Substitutions in an antibody Fv against a Polymorphobacter acetyltransferase

The target was a GNAT superfamily N-acetyltransferase from Polymorphobacter: MIRPAIHADIPLLPAIEAAAAMLFRGTHVDGFADAWPNRPETFARAHRAGLLWIAEQDGVPAGFVFGEACPEGLYVRELSVAPRAQQRGLGAALMRTAIAHARALGWGRVLLTTDRTLPWNAPFYARLGFVLVDDAIPPTLRARLAQQARDGFPMQHRCAMLLDCHEQGTAFTAGA

The starting Fv, numbered sequentially along each chain, was: VH: QVQLLESGAELARPGASVKLSCKASGYKFIWYNMQWVRQRPGQGLEWIGAIDPSDGDTRYSQKFKGKATLTADTSSSTASMQLSSLASEDSAVYYCARMRQDDAYWGQGTSVTVSS VL: DIQMTQSPSSLSASLGGKVTITCKANQDLMDLIAWYQHKPGKGPRLLIYYAKTLKSGISSRFSGSGSGRDYSFSISNLEPEDAATYYCLQHVNPPRTFGGGTKLEIK

Co-folded model of the target and the binder:
Amino acid sequence: MIRPAIHADIPLLPAIEAAAAMLFRGTHVDGFADAWPNRPETFARAHRAGLLWIAEQDGVPAGFVFGEACPEGLYVRELSVAPRAQQRGLGAALMRTAIAHARALGWGRVLLTTDRTLPWNAPFYARLGFVLVDDAIPPTLRARLAQQARDGFPMQHRCAMLLDCHEQGTAFTAGA
Amino acid sequence: QVQLLESGAELARPGASVKLSCKASGYKFIWYNMQWVRQRPGQGLEWIGAIDPSDGDTRYSQKFKGKATLTADTSSSTASMQLSSLASEDSAVYYCARMRQDDAYWGQGTSVTVSS
Amino acid sequence: DIQMTQSPSSLSASLGGKVTITCKANQDLMDLIAWYQHKPGKGPRLLIYYAKTLKSGISSRFSGSGSGRDYSFSISNLEPEDAATYYCLQHVNPPRTFGGGTKLEIK
Repeated sequence: MIRPAIHADIPLLPAIEAAAAMLFRGTHVDGFADAWPNRPETFARAHRAGLLWIAEQDGVPAGFVFGEACPEGLYVRELSVAPRAQQRGLGAALMRTAIAHARALGWGRVLLTTDRTLPWNAPFYARLGFVLVDDAIPPTLRARLAQQARDGFPMQHRCAMLLDCHEQGTAFTAGA
Repeated sequence: QVQLLESGAELARPGASVKLSCKASGYKFIWYNMQWVRQRPGQGLEWIGAIDPSDGDTRYSQKFKGKATLTADTSSSTASMQLSSLASEDSAVYYCARMRQDDAYWGQGTSVTVSS
Repeated sequence: DIQMTQSPSSLSASLGGKVTITCKANQDLMDLIAWYQHKPGKGPRLLIYYAKTLKSGISSRFSGSGSGRDYSFSISNLEPEDAATYYCLQHVNPPRTFGGGTKLEIK
């Protein structure tokens, strides 16, 4: 079940984020497994903006997605699903909810940055209809990539992706 | 092989400051947080704080806010901790550590003695 | 901040016996809790992570259990070298928090 967050969810989200990051252990971005979760204040801002959604499993929060409004539309900041709840389509359901919200508001695009090759990163988003952007990268994504370069990310593996909210004639694939 | 080499023992007067260093080798320094832990004589382990070397962001235990200041120099792969306004209760062994979910590497410890 | 309440603070046990140490957190840790052994003159040693996963090279006499806010650590078939102080550590979110420690004596 996917729903908007309530304030009481926020204290639980860092644990979900930290647990989900363990997927990066042993990859070319092994250090991401040790990244600090987003601060509660960051989640609270997304919640007040109506841009934080929860996936429940058995009545308990097990995943989330949040983003920020930007000039181009919705910038997705984080998608995390707890390891015990993975491979059940919750990540796709969270993303579809965020995309539907952006469309309902008439926003032009949904934007994110991710790893180019990891199966749960760019290939996952591609199955939801996101496309890679190598030329004419939107200003919001250019700023995020520049920050990631300063943070020491292996930039050969980083990419910018977007989904055009106004291309509704394209069939969506079945979610995971 | 991951190695953390701490600076030598410190003897200080009450009210002084000291700066401890921790030189890392054997891994990509900016990819992993560096943490600091102390143990006073006869006491348990106390987590002091941590630094993300990639952007300099820091986190501190409430007890050590204002006491400890963490920095990192990526060009030398060295994390540092400055302890200010030293008192006798700051006499301890201080460790740097790369503590991960499933692995941990510790420096050899630096003794700080504050003599009145 | 996440608070960790570890008990007991000390205990004494016989060779070949079993002991259990507990940690209670003030929030769900999602199993992101570790157990460390610390002996005088040595650096702490990681025994168990993710609440229940035994670190490679650590004896299976050590075990972890629990979920949510309540976690336990046990040592079976006690040996003399098990005399140490044991700590839980939450690895969810900074500031990191050690439990108060449990000093184990073998009699």

Every structure and outcome here reflects a prediction model's view of the interface, not a laboratory measurement.

The first design made H:A50Y and H:I51L in CDR-H2 (H: and L: mark the binder's heavy and light chains, and target residues have no prefix). H:A50 had rested against W36, which H:I51 only grazed. The design scored far below the start and had no reliable predicted pose. Tyrosine may have been too bulky for the space beside W36.

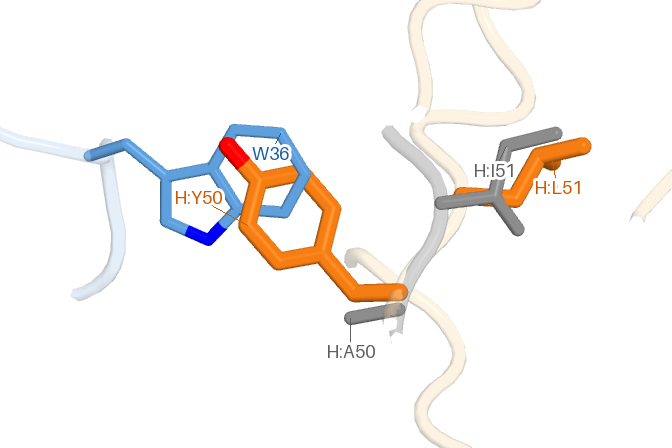
H:A50Y and H:I51L near W36, laid onto the earlier pose, with old side chains gray, new ones orange and the target blue. These views use one predicted model apiece and draw its polar contacts as dashes; some don't hold up in repeat predictions, and the text doesn't count them.

The next design paired H:N33G with L:D28K. H:N33 had hydrogen-bonded to the D34 backbone and touched W36, while L:D28 only brushed A15. This scored far below the start, and the model could not place it with confidence. Glycine may have loosened CDR-H1, though the charge reversal could also have been responsible.

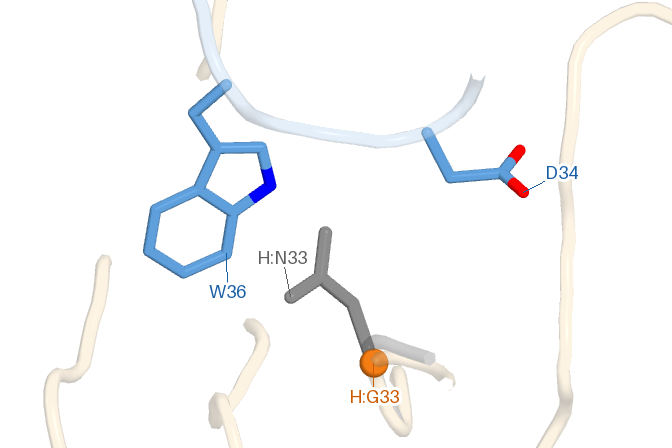
H:N33G laid onto the earlier pose, with D34 and W36.

H:N33Y changed the same asparagine, together with H:Q101K in CDR-H3, where glutamine had lain against M22. The pair scored above the start and was carried forward. H:Y33 packed against A35 and W36 and hydrogen-bonded to the W36 backbone. H:K101 kept the M22 contact, hydrogen-bonded to the backbones of A18 and A33, and bonded to D34 through its own backbone. Lysine's long, charged side chain plausibly suited those backbone carbonyls, but either substitution could have supplied the gain.

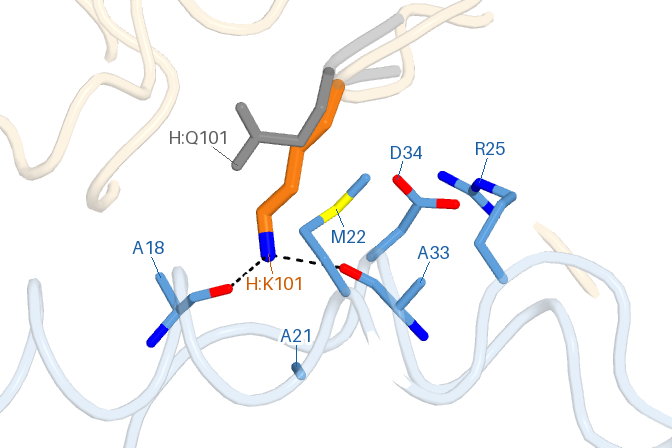
H:Q101K among A18, A21, M22, R25, A33 and D34.

In the light chain, L:L32G and L:P94Y replaced a leucine that covered A18 and A19 and a proline that sat against W36. The result fell far below the best design so far. No dependable pose emerged, perhaps because glycine uncovered the helix or tyrosine crowded W36.

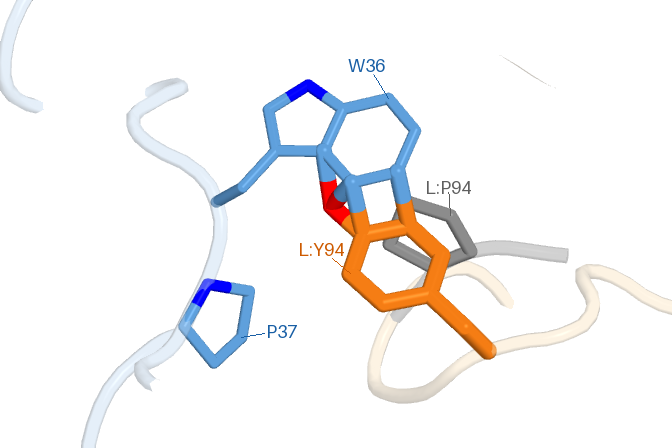
L:P94Y beside W36 and P37.

H:S54W and L:V92Y put aromatic rings where serine had scarcely reached D151 and valine had contacted A15. This design scored far below the best so far and could not be confidently positioned. One possibility is that the helix around A15 left too little room for tyrosine.

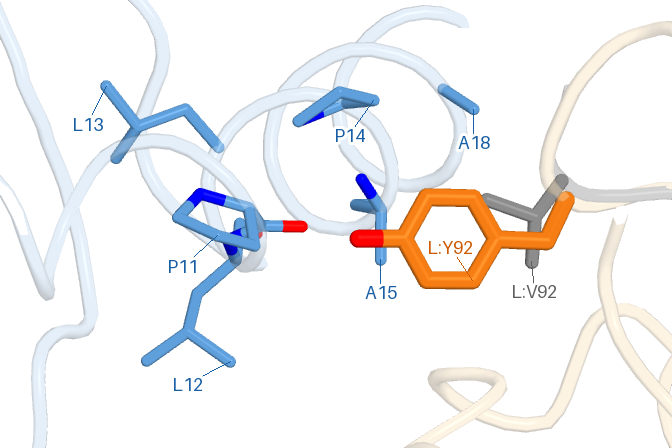
L:V92Y laid onto the earlier pose, with P11 through A15 and A18.

H:Y33L came with L:L32Q, replacing the tyrosine on A35 and W36 and the leucine on A18 and A19. Together they scored below the best design so far. H:L33 still touched W36 but lost A35 and the backbone hydrogen bond. L:Q32 still reached both alanines, although its polar amide was probably a poorer partner for their methyl groups.

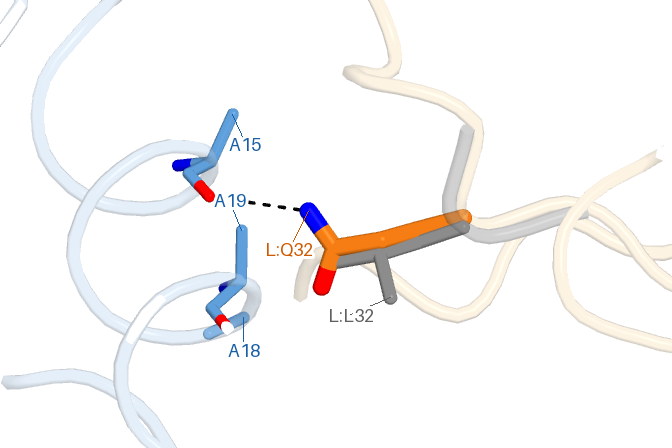
L:L32Q with A15, A18 and A19.

Next, H:A50Q and L:L32I altered the alanine beside W36 and that same leucine over A18 and A19. The design landed far below the best so far, without a trustworthy pose. Glutamine, like tyrosine earlier, may have overfilled the alanine's space, or isoleucine's branch near the backbone may have fitted the helix poorly.

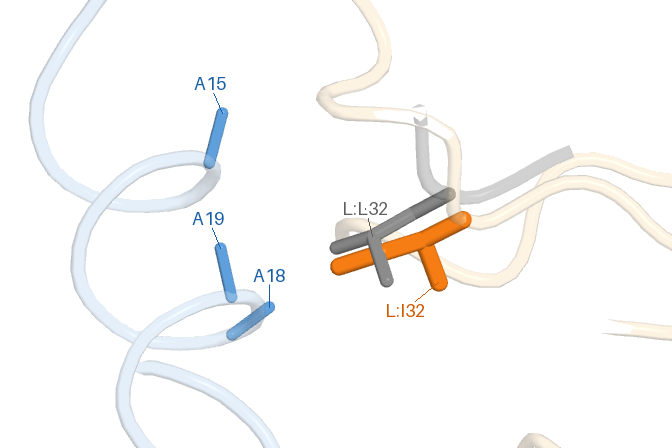
L:L32I with A15, A18 and A19.

H:R100N was combined with L:Y50P. The arginine had formed salt bridges with D30 and D34 despite the nearby positive charge of R25, and the tyrosine had just grazed P83. This combination scored below the best design so far. L:P50 touched M22, but H:N100 hardly reached D34, and neighboring H:K101 lost its M22 contact and its bond to A33. The missing salt bridges were a likely cost.

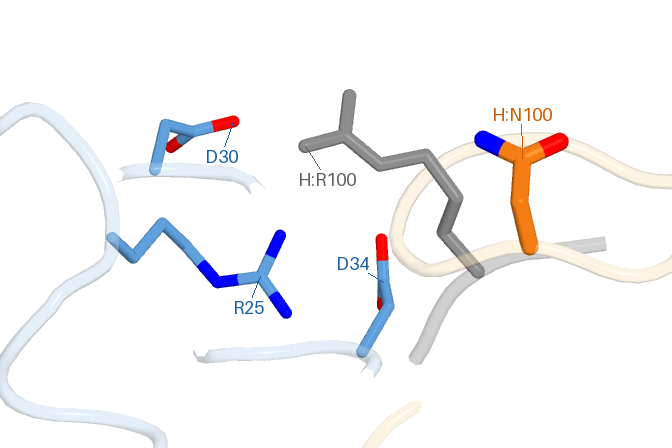
H:R100N with R25, D30 and D34.

Then came L:M30Y and L:H91L. The methionine had lain across A15, I16, A19 and R84, whereas the histidine had no consistent target contact. The design scored above the best so far, and both substitutions were kept. L:Y30 held the methionine's contacts and added A82, while L:D28 gained a salt bridge to R84 and L:L32 reached M22. The ring probably filled the space between helix and loop more fully. L:L91 made no steady contact, though it could have helped indirectly.

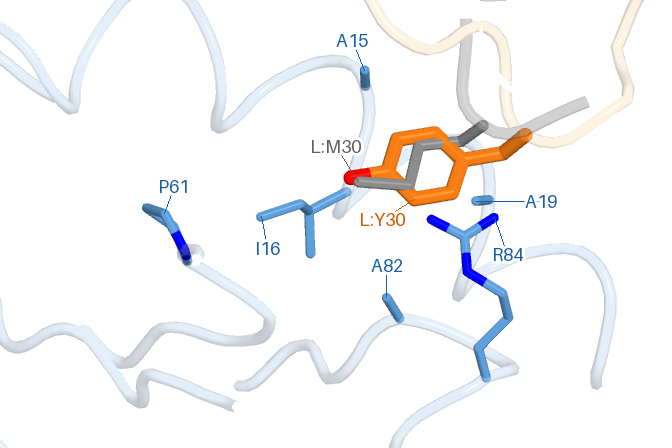
L:M30Y among A15, I16, A19, P61, A82 and R84.

H:R59D reversed the charge of an arginine that lay against W36 and the likewise positive R39, and L:Y50G removed a ring that now rested on M22. The pair scored far below the best design so far. H:D59 touched W36 but not R39, H:D57 lost its salt bridge to R39, and both L:G50 and L:L32 came away from M22. These losses apparently outweighed any relief of charge repulsion.

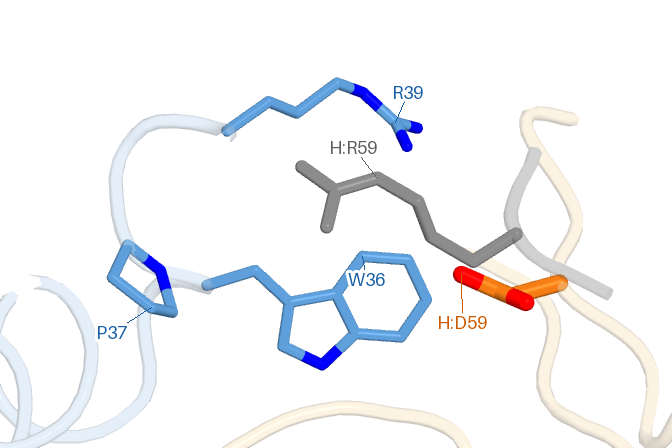
H:R59D with W36, P37 and R39.

H:R100Y and L:L32V exchanged the arginine bridging D30 and D34 and the leucine now on A18 and M22. The result was far below the best design so far, and its pose was uncertain. Like asparagine, tyrosine offered the aspartates no positive charge, which may explain the drop, although valine's shorter reach could also have mattered.

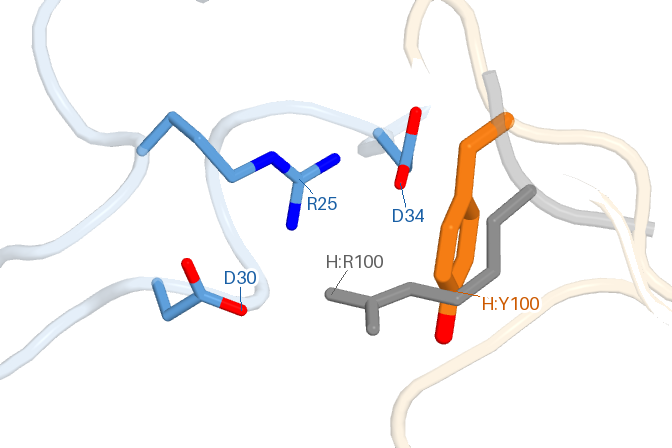
H:R100Y with R25, D30 and D34.

H:Y33R and L:Y50I replaced two tyrosines, the first on A35 and W36 and the second on M22. This design scored about level with the best so far and was not kept. H:R33 held only W36, and L:I50 just skimmed M22. Gains elsewhere, including a hydrogen bond from H:Y32 to D30, may have compensated.

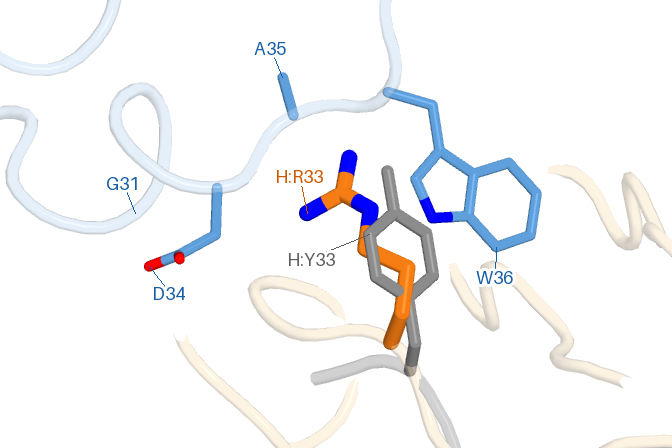
H:Y33R with G31, D34, A35 and W36.

H:D52N neutralized an aspartate at the edge of W36, and L:V92A trimmed the valine on A15. Scoring above the best design so far, this pair was carried forward. L:A92 still touched A15, while H:N52 had no stable contact. H:Q35 and framework residue H:W47 now met W36, although H:Y33 lost A35 and its hydrogen bond, and H:K101 lost its bond to D34. W36 may have settled better into the Fv, but the contacts did not reveal which substitution was responsible.

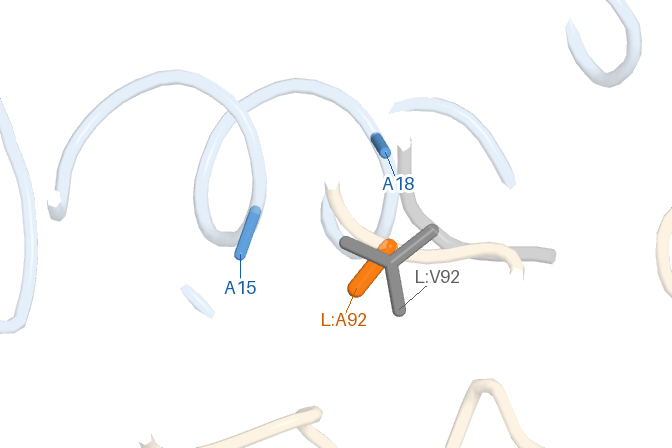
L:V92A with A15 and A18.

H:Y33P was paired with H:D102T. The tyrosine by now touched only W36, and the aspartate formed a salt bridge with R25 while lying close to negatively charged D34. The design scored above the best so far and replaced it. H:P33 stayed on W36, H:T102 packed against R25, and H:K101 regained its backbone bond to D34. Removing the repulsion may have been worth more than the salt bridge, or proline may have steadied CDR-H1.

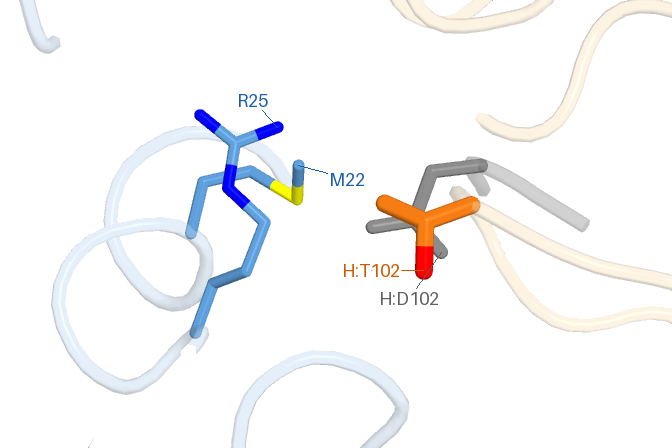
H:D102T with M22 and R25.

That design was the best overall, scoring far above the start with a confidently predicted interface. It carried H:N33P, H:D52N, H:Q101K, H:D102T, L:M30Y, L:H91L and L:V92A.

Its sequence was: VH: QVQLLESGAELARPGASVKLSCKASGYKFIWYPMQWVRQRPGQGLEWIGAINPSDGDTRYSQKFKGKATLTADTSSSTASMQLSSLASEDSAVYYCARMRKTDAYWGQGTSVTVSS VL: DIQMTQSPSSLSASLGGKVTITCKANQDLYDLIAWYQHKPGKGPRLLIYYAKTLKSGISSRFSGSGSGRDYSFSISNLEPEDAATYYCLQLANPPRTFGGGTKLEIK

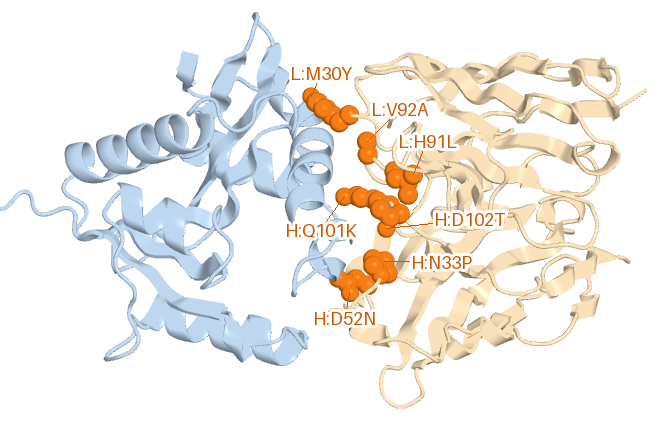
The whole final complex, with the target pale blue, the binder pale orange and side chains that differ from the start as orange spheres.

Because substitutions always came in pairs, preferences at single positions remain inferences. Around W36, the predictions favored a close-fitting pocket of H:P33, H:Q35, H:W47, H:A50, H:R59, L:P94 and L:R96, with compact residues at H:50 and L:94. H:33 accepted tyrosine, arginine or proline, so its hydrogen bond seemed dispensable. For the stretch from D30 to D34, they favored positive side chains, with H:R100 on the aspartates and H:K101 on nearby backbone, followed by a neutral H:102. Along the helix from A15 to M22, they favored an aromatic L:30, leucine at L:32 and a small L:92, while acidic H:D57 and L:D28 paired with R39 and R84.

The changes to avoid, on these predictions, were added bulk at H:50, H:54, L:92 or L:94, glycine in place of a contacting side chain, replacement of L:L32, and loss of the arginine at H:59 or H:100, even though each sat near another positive charge.